Designing a minibinder against ribosomal protein eL18

The target was eL18, a protein of the large ribosomal subunit, from a Candidatus Bathyarchaeota archaeon. Its binding site combined helix, strand and loop residues, with basic side chains set among polar and hydrophobic ones. All the structures and outcomes here were computed rather than measured, and real binding could behave differently.

Target sequence: MRRTGPTNIYTRKLIDLLKKKYRKCGAKIWKITADLLEYPRRKRIEVNVGKISRIYDNLKIKPKILVVPGVVLGHGDIKNPVIVAALKFTKKAKEKIESSGGRCLSLYDAVEINPDGSNTIILR

Starting binder, a helical protein of 86 residues: MSFREELLEIMEKIRSYLSPKDKKANKALDEFVEALKKEASPDELLDAIDRLEEEIEKVDSPYFGPMHMDIEQALDILYEAKDEEQ

Predicted complex (target, then binder):
Amino acid sequence: MRRTGPTNIYTRKLIDLLKKKYRKCGAKIWKITADLLEYPRRKRIEVNVGKISRIYDNLKIKPKILVVPGVVLGHGDIKNPVIVAALKFTKKAKEKIESSGGRCLSLYDAVEINPDGSNTIILR
Amino acid sequence: MSFREELLEIMEKIRSYLSPKDKKANKALDEFVEALKKEASPDELLDAIDRLEEEIEKVDSPYFGPMHMDIEQALDILYEAKDEEQ
């Protein structure tokens, strides 16, 4: 049966996995991520690396993984090695994140590494 | 090659997988190609591709896999174009 969200089958499978992880482990962050991924594409979250850098630099306690439930774009600068998980990264975004010693993860990778959602924040 | 030319090539690949019977998908494809020819912005094209993706997901075809990959490629091109415009 088709879900009510306006997204392709691969993203639906990801959403289902995230919600299952919430049900099994109580990791609320994966449910919130799944809910944000259900938004129609016109409302899909898009975050530039500059915003990632500003938010990261201003956090008192640095997260292990910074989750963007959408697309990471390459405008701005990032100097710190930040581990970012997202649905998609542009080439420019990936280059900048990796050049600063960070990592670009899929959301599947992020769930595998951190199933309980500890030390993780969502960036919008 | 411009991102619009790349997108036109991808749209022609998708068209080659569609049957004339797939009227709604063909109409959505025509609308996307029209937007490309009118030089719609990457944001406008991202909105337009949602309709195309919705209709392609309804098509009962052995080529669903290839068409889906073409849509994902088009999305990557659009986000790259958007990033370049910033």
């Amino acid at each position: 049966m088709r879900r009510t969200g306006p997204t392709n089958i691969y993203t639906r499978k990801l959403i289902d996995l995230l919600k299952k992880k919430y049900r099994k482990c109580g990791a609320k962050i994966w449910k919130i991520t799944a809910d944000l991924l259900e938004y129609p594409r016109r409302k899909r979250i898009e975050v530039n690396v500059g915003k990632i850098s500003r938010i990261y630099d201003n956090l008192k306690i640095k997260p292990k993984i910074l989750v963007v439930p959408g697309v990471v774009l390459g405008h701005g600068d990032i100097k710190n090695p930040v581990i970012v998980a997202a649905l998609k990264f542009t080439k420019k975004a990936k280059e900048k994140i990796e050049s600063s010693g960070g990592r670009c993860l899929s959301l599947y990778d992020a769930v595998e590494i951190n199933p309980d959602g500890s030390n993780t924040i969502i960036l919008r | 090659m411009s991102f619009r030319e790349e997108l036109l090539e991808i749209m022609e690949k998708i068209r080659s997988y569609l049957s004339p019977k797939d009227k709604k998908a063909n109409k959505a494809l025509d609308e996307f190609v029209e937007a490309l020819k009118k030089e719609a912005s990457p944001d406008e094209l991202l909105d337009a591709i949602d309709r195309l993706e919705e209709e392609i997901e309804k098509v009962d075809s052995p080529y669903f896999g290839p068409m889906h990959m073409d849509i994902e490629q088009a999305l990557d091109i659009l986000y790259e174009a958007k990033d370049e415009e910033q």

The starting binder used its third and fourth helices to meet the target. From the third, L46, D50 and E53 gathered around target R41, while E53 and E57 reached target N8 and I9. From the fourth, H68 lay against target N8 and Y10, L75 against R41, and Y79 against V71 and K88. Binder E72 and D76 formed salt bridges with target K88, and K82 with target E46. Toward the binder's end, E80, D83 and Q86 met target N48, L73 to H75, T90 and K91. Each mutant was compared with the baseline, meaning the best design up to that point.

The first mutant combined E57D, L75I, E80Q and Q86Y, and its predicted effect on binding was negative. The shorter D57 lost its hold on target N8 and the backbone of I9. I75 still rested on target R41. Q80 kept the hydrogen bond to the target K91 backbone but no longer packed against T90 and K91, and Y86 stayed on target H75 while losing the bond to N48. Binder D83 gained a backbone hydrogen bond to target H75. The loss could not be assigned to any one replacement, and none was kept.

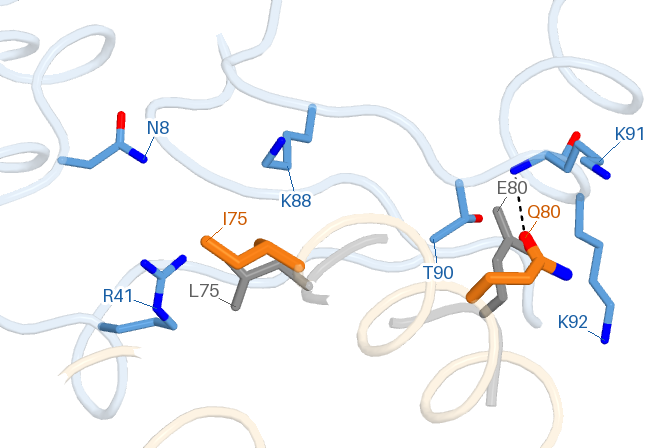
E80Q and L75I near target N8, R41, K88 and T90 to K92, with old side chains in gray, new ones in orange and target residues in blue. These views use one predicted model apiece and draw its polar contacts as dashes; the text goes by what most predictions agree on, which may be fewer bonds.

E80S, made alone, was predicted to diminish binding. The glutamate had laid its side chain along target T90 and K91 and hydrogen-bonded to the K91 backbone, whereas serine only grazed those residues. Serine is polar too, so the likely problem was reach. The baseline kept E80.

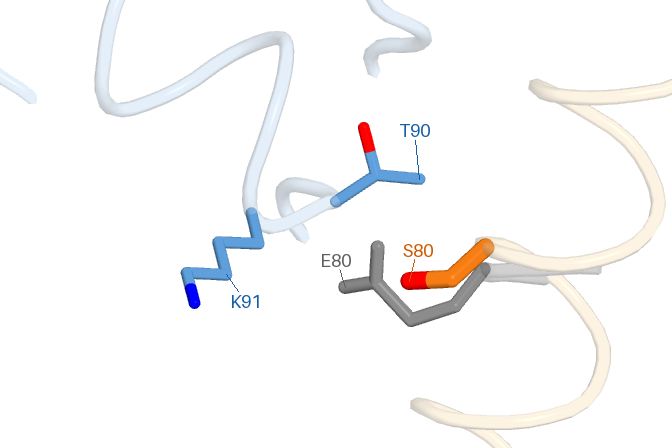
E80S beside target T90 and K91.

L46F left predicted binding essentially unchanged. Phenylalanine packed against target R41 as leucine had, and elsewhere binder F64 settled on target I9. An arginine offers both an aliphatic stem and a flat guanidinium face, which may be why either hydrophobic side chain served. The replacement was not adopted at this point.

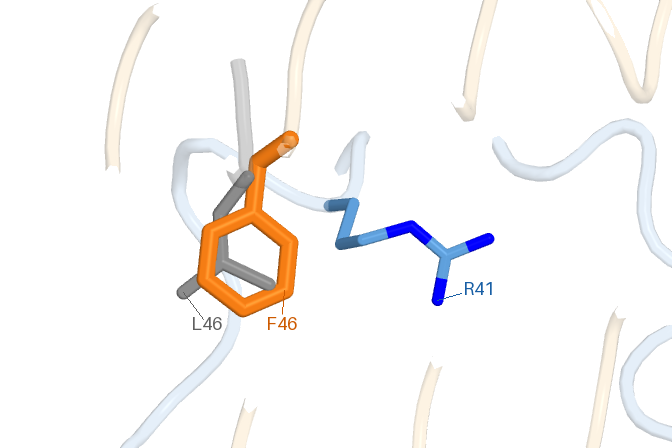
L46F beside target R41.

With E80L, the predicted effect was strongly negative. Leucine made no lasting contact with the target, so both the packing on T90 and K91 and the backbone hydrogen bond were gone, although binder F64 again touched target I9. A leucine side chain cannot accept a hydrogen bond. Together with the serine result, this suggested that the position needed length and a polar tip at once, and E80 stayed.

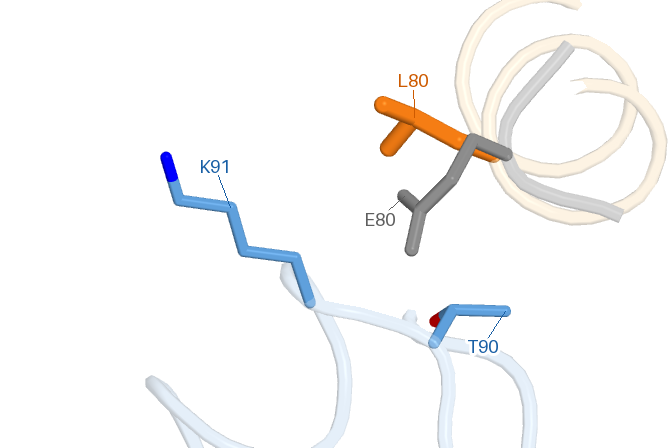
E80L with target T90 and K91.

H68M made no appreciable difference to predicted binding. Histidine had packed on target N8 and Y10, while methionine merely brushed I9 and Y10, and binder D83 picked up a backbone hydrogen bond to target K92. The histidine's contacts therefore seemed dispensable, or easily offset. The baseline remained the starting design.

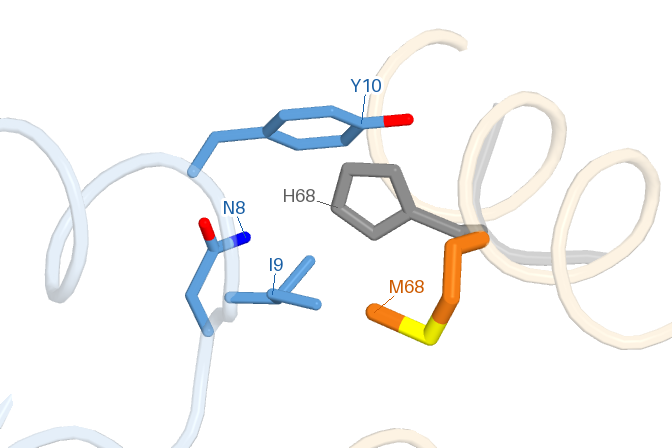
H68M near target N8, I9 and Y10.

The replacement L75D was predicted to boost binding. Leucine had simply rested against target R41, but aspartate formed salt bridges with R41, R44 and K88. Around it, binder I49, D50 and E72 made new contacts with target R41, while Y79 lost its packing on K88. The probable explanation was that position 75 faced a cluster of positive charges, which a carboxylate could pair with and a hydrocarbon could not. This mutant became the baseline.

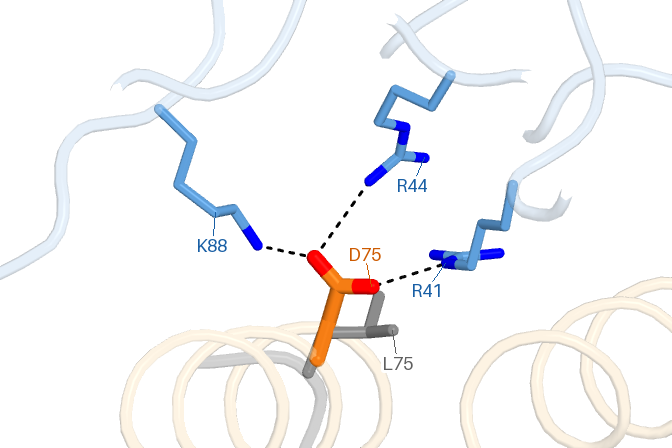
L75D among target R41, R44 and K88.

Next came K38S, L46F, H68M and E72L together, and the predicted effect was positive. Binder position 38 had no steady target contact before or after. F46 packed on target R41, which leucine had only skimmed in this baseline, and M68 loosened the contact with target Y10. L72 gave up the glutamate's hydrogen bond to target N8 and its salt bridges with R41 and K88, and lay against Y10 instead. Binder Y79 gained a hydrogen bond to target R41 and returned to K88, while I49 and D50 lost their recently gained contacts with R41.

With D75 already serving the basic cluster, an acid at 72 may have been redundant. Still, L46F and H68M had been neutral only in the earlier background, and K38S and E72L were never tested alone, so the gain belonged to the set. All four were carried forward.

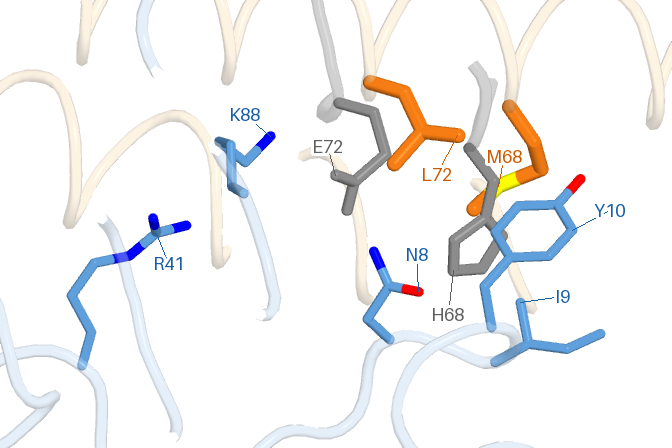
E72L and H68M with target N8, I9, Y10, R41 and K88.

A mutant carrying E57L, D76P, Y79S and E84D was predicted to diminish binding sharply. It could not be placed reliably on the target, so only the old contacts offered clues. Binder D76 had paired with target K88, and Y79 had hydrogen-bonded to R41 and R44 while packing on V71 and K88. Binder E57 and E84 had been marginal in this baseline. Serine could hardly span what tyrosine had, and proline would both remove a charge and strain the fourth helix. Either could have contributed, and the set was discarded.

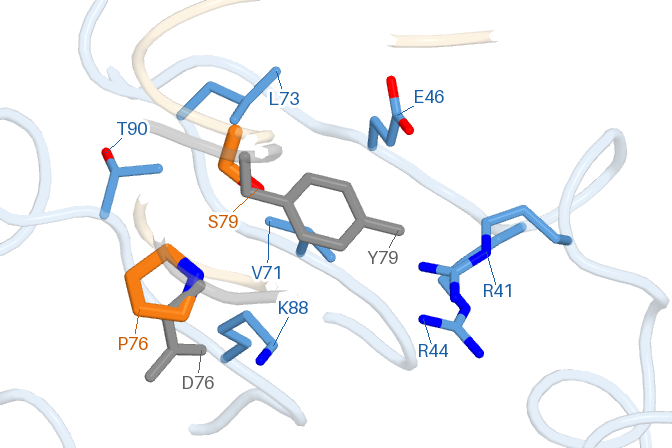
Y79S and D76P, laid onto the baseline's pose, with target R41, R44, E46, V71, L73, K88 and T90.

For R4K, D76M, Y79S and K82R, the predicted effect was also strongly negative, again without a dependable binding arrangement. Binder R4 had made no steady target contact, and K82R preserved the charge that had paired with target E46. Methionine suits a helix, so the loss this time needed no proline to explain it. Suspicion fell on removing the D76 salt bridge to target K88 and the Y79 ring, though their roles could not be separated. The baseline stood.

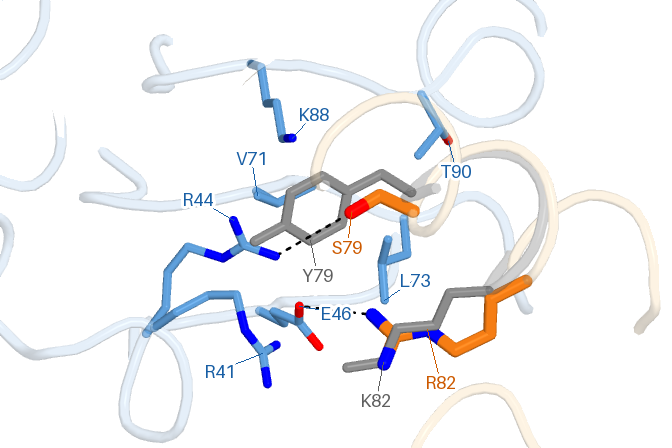
Y79S and K82R with target R41, R44, E46, V71, L73, K88 and T90.

Binding was predicted to be boosted by P42L. Neither proline nor leucine at this position in the binder's third helix made steady contact with the target, and the only interface gain was binder M68 packing on target Y10. The contacts did not really explain the result, though leucine might have steadied the helix or its packing within the binder. P42L joined the baseline.

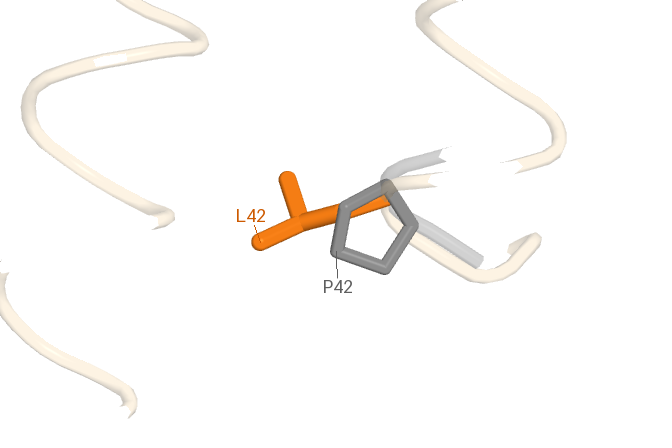
P42L in the binder, with no target residue near enough to be drawn.

The combination V33I, D75W, D76M and Y79D had a large negative effect on predicted binding, and no trustworthy complex emerged. Binder V33 had not been part of the interface. The other replacements removed the salt bridges from D75 to target R41 and K88, the one from D76 to K88, and the tyrosine that had reached from the target's arginines to V71. A new acid at 79 was evidently not enough to compensate in this setting. None of these was retained.

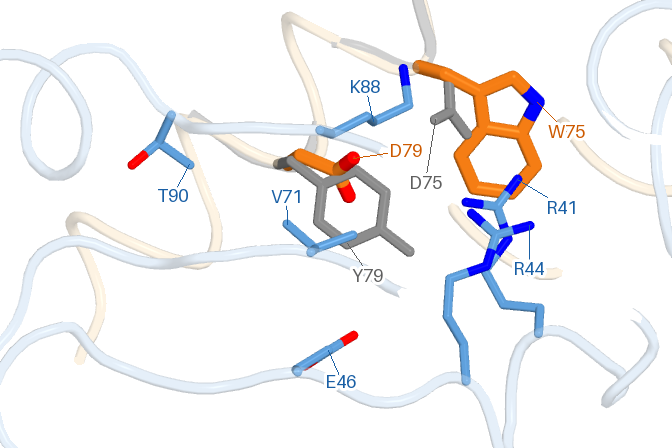
Y79D and D75W, laid onto the baseline's pose, with target R41, R44, E46, V71, K88 and T90.

D50L on its own was predicted to diminish binding. Leucine still packed on target R41 but could not reproduce the aspartate's salt bridge. Binder Y79 also lost its hydrogen bond to target R44 while gaining packing on R41 and E46. Since position 50 kept its contact and lost its charge, the charge seemed to be what mattered, and D50 was kept.

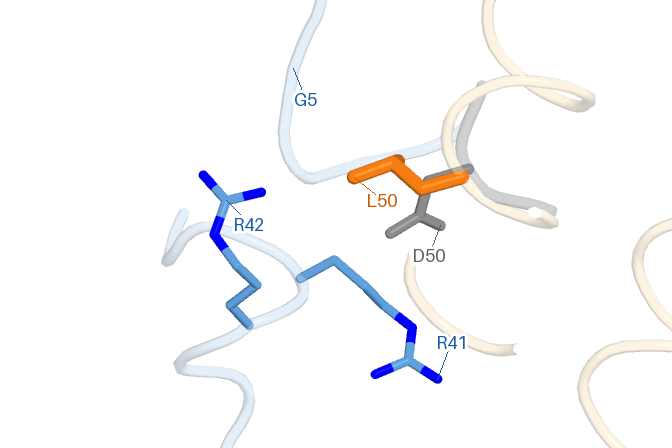
D50L near target G5, R41 and R42.

When K24D, I49L, L72Q and D75Y were introduced together, the predicted effect was heavily negative. Binder position 24 stayed clear of the target, and position 49 lost a faint contact with target R41. Q72 gained a hydrogen bond to target N8 and packing on Y10. Y75 packed on and hydrogen-bonded to target R41, but the aspartate's salt bridges to R41 and K88 disappeared. Binder E53 now paired with R41, while F46 left it and Y79 lost its hydrogen bonds to the target's arginines. Losing the charge at 75 was a plausible cause, although not an isolated one, and the mutant was set aside.

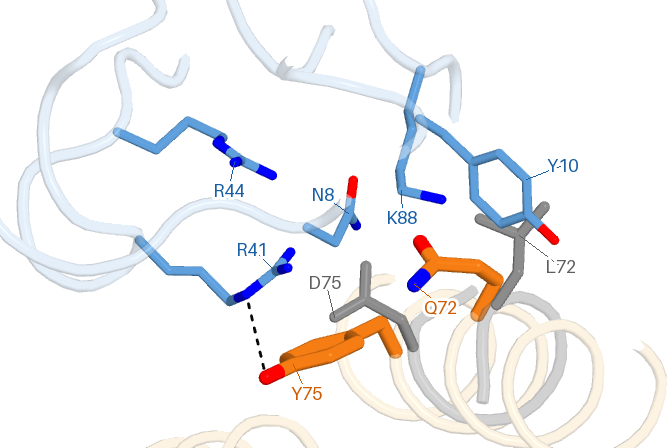
D75Y and L72Q with target N8, Y10, R41, R44 and K88.

The single replacement D83L was predicted to diminish binding severely, leaving no credible docked structure. Aspartate had nestled against target L73 and T90, hydrogen-bonding to T90 and to the backbone of G74. Leucine is broadly similar in shape but has no hydrogen-bond acceptors in its side chain, so it would probably have covered those polar groups without satisfying them. This marked D83 as a likely anchor, and it remained in place.

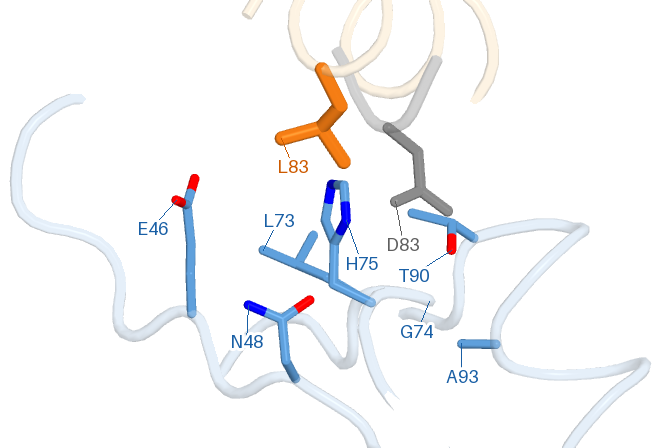
D83L with target E46, N48, L73, G74, H75, T90 and A93.

D47S, G65V, L72M and D75F together gave a strongly negative predicted effect. Position 47 made no steady target contact either way, V65 lost the glycine's light touch on target Y10, and M72 packed on Y10. F75 lay against target R44 in place of the salt bridges to R41 and K88. Binder F46 lost target R41 and E53 lost N8, and new contacts from binder D50, Y79 and D83 did not make up the difference. Every aromatic tried at 75 had thus accompanied a large loss, consistent with a need for charge there, though always alongside other replacements. The baseline was unchanged.

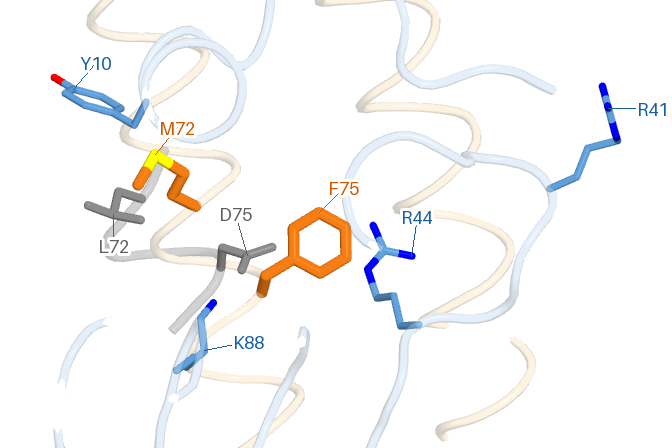
D75F and L72M with target Y10, R41, R44 and K88.

F46E was predicted to diminish binding. The new glutamate packed on target R41 and added a salt bridge to it, but also came close to the target's own E46. Binder D75 gained a salt bridge to target R44, and Y79 gained packing on target R41 and E46. Repulsion between the glutamates may have outweighed these additions, which would fit the tolerance of uncharged leucine and phenylalanine here. F46 was retained.

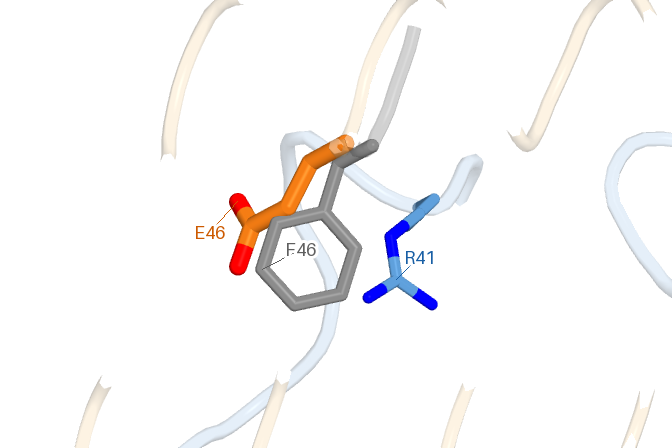
F46E beside target R41.

The best design overall was the baseline reached with P42L, carrying K38S, P42L, L46F, H68M, E72L and L75D. It was predicted to bind far better than the starting design, and its interface was modelled with confidence.

Final sequence: MSFREELLEIMEKIRSYLSPKDKKANKALDEFVEALKSEASLDELFDAIDRLEEEIEKVDSPYFGPMMMDILQADDILYEAKDEEQ

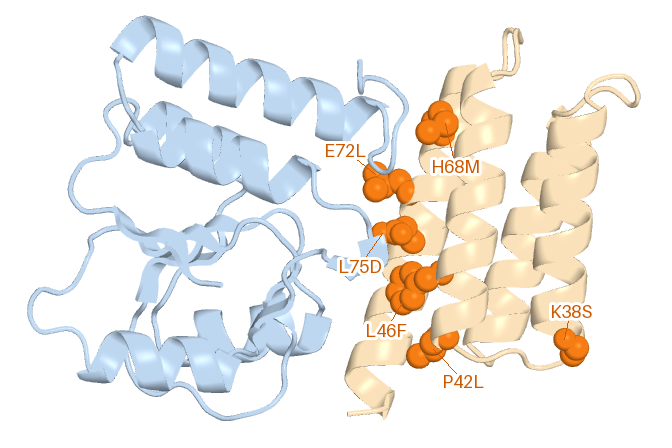
The whole final complex, with the target in pale blue, the binder in pale orange and the side chains that differ from the start as orange spheres.

Taken together, the predictions favored a binder that met the target's basic cluster of R41, R44 and K88 with well-placed acids. Single replacements supported aspartate over leucine at binder positions 75 and 50. They also favored a long, polar glutamate at 80 for target T90 and K91 and, most emphatically, aspartate at 83 for the G74 backbone and T90. D76 and Y79 looked worth preserving, although they were only ever replaced together.

Around that polar core, the predictions favored an uncharged, hydrophobic residue at binder position 46 against target R41, accepted methionine at 68 and leucine at 72 near target Y10, and preferred leucine to proline at 42, outside the interface. They argued against hydrophobic replacements at 50, 80 and 83, a short side chain at 80 and, less directly, aromatics at 75. They also disfavored an acid at binder position 46, where the attraction of target R41 came with a like charge close by.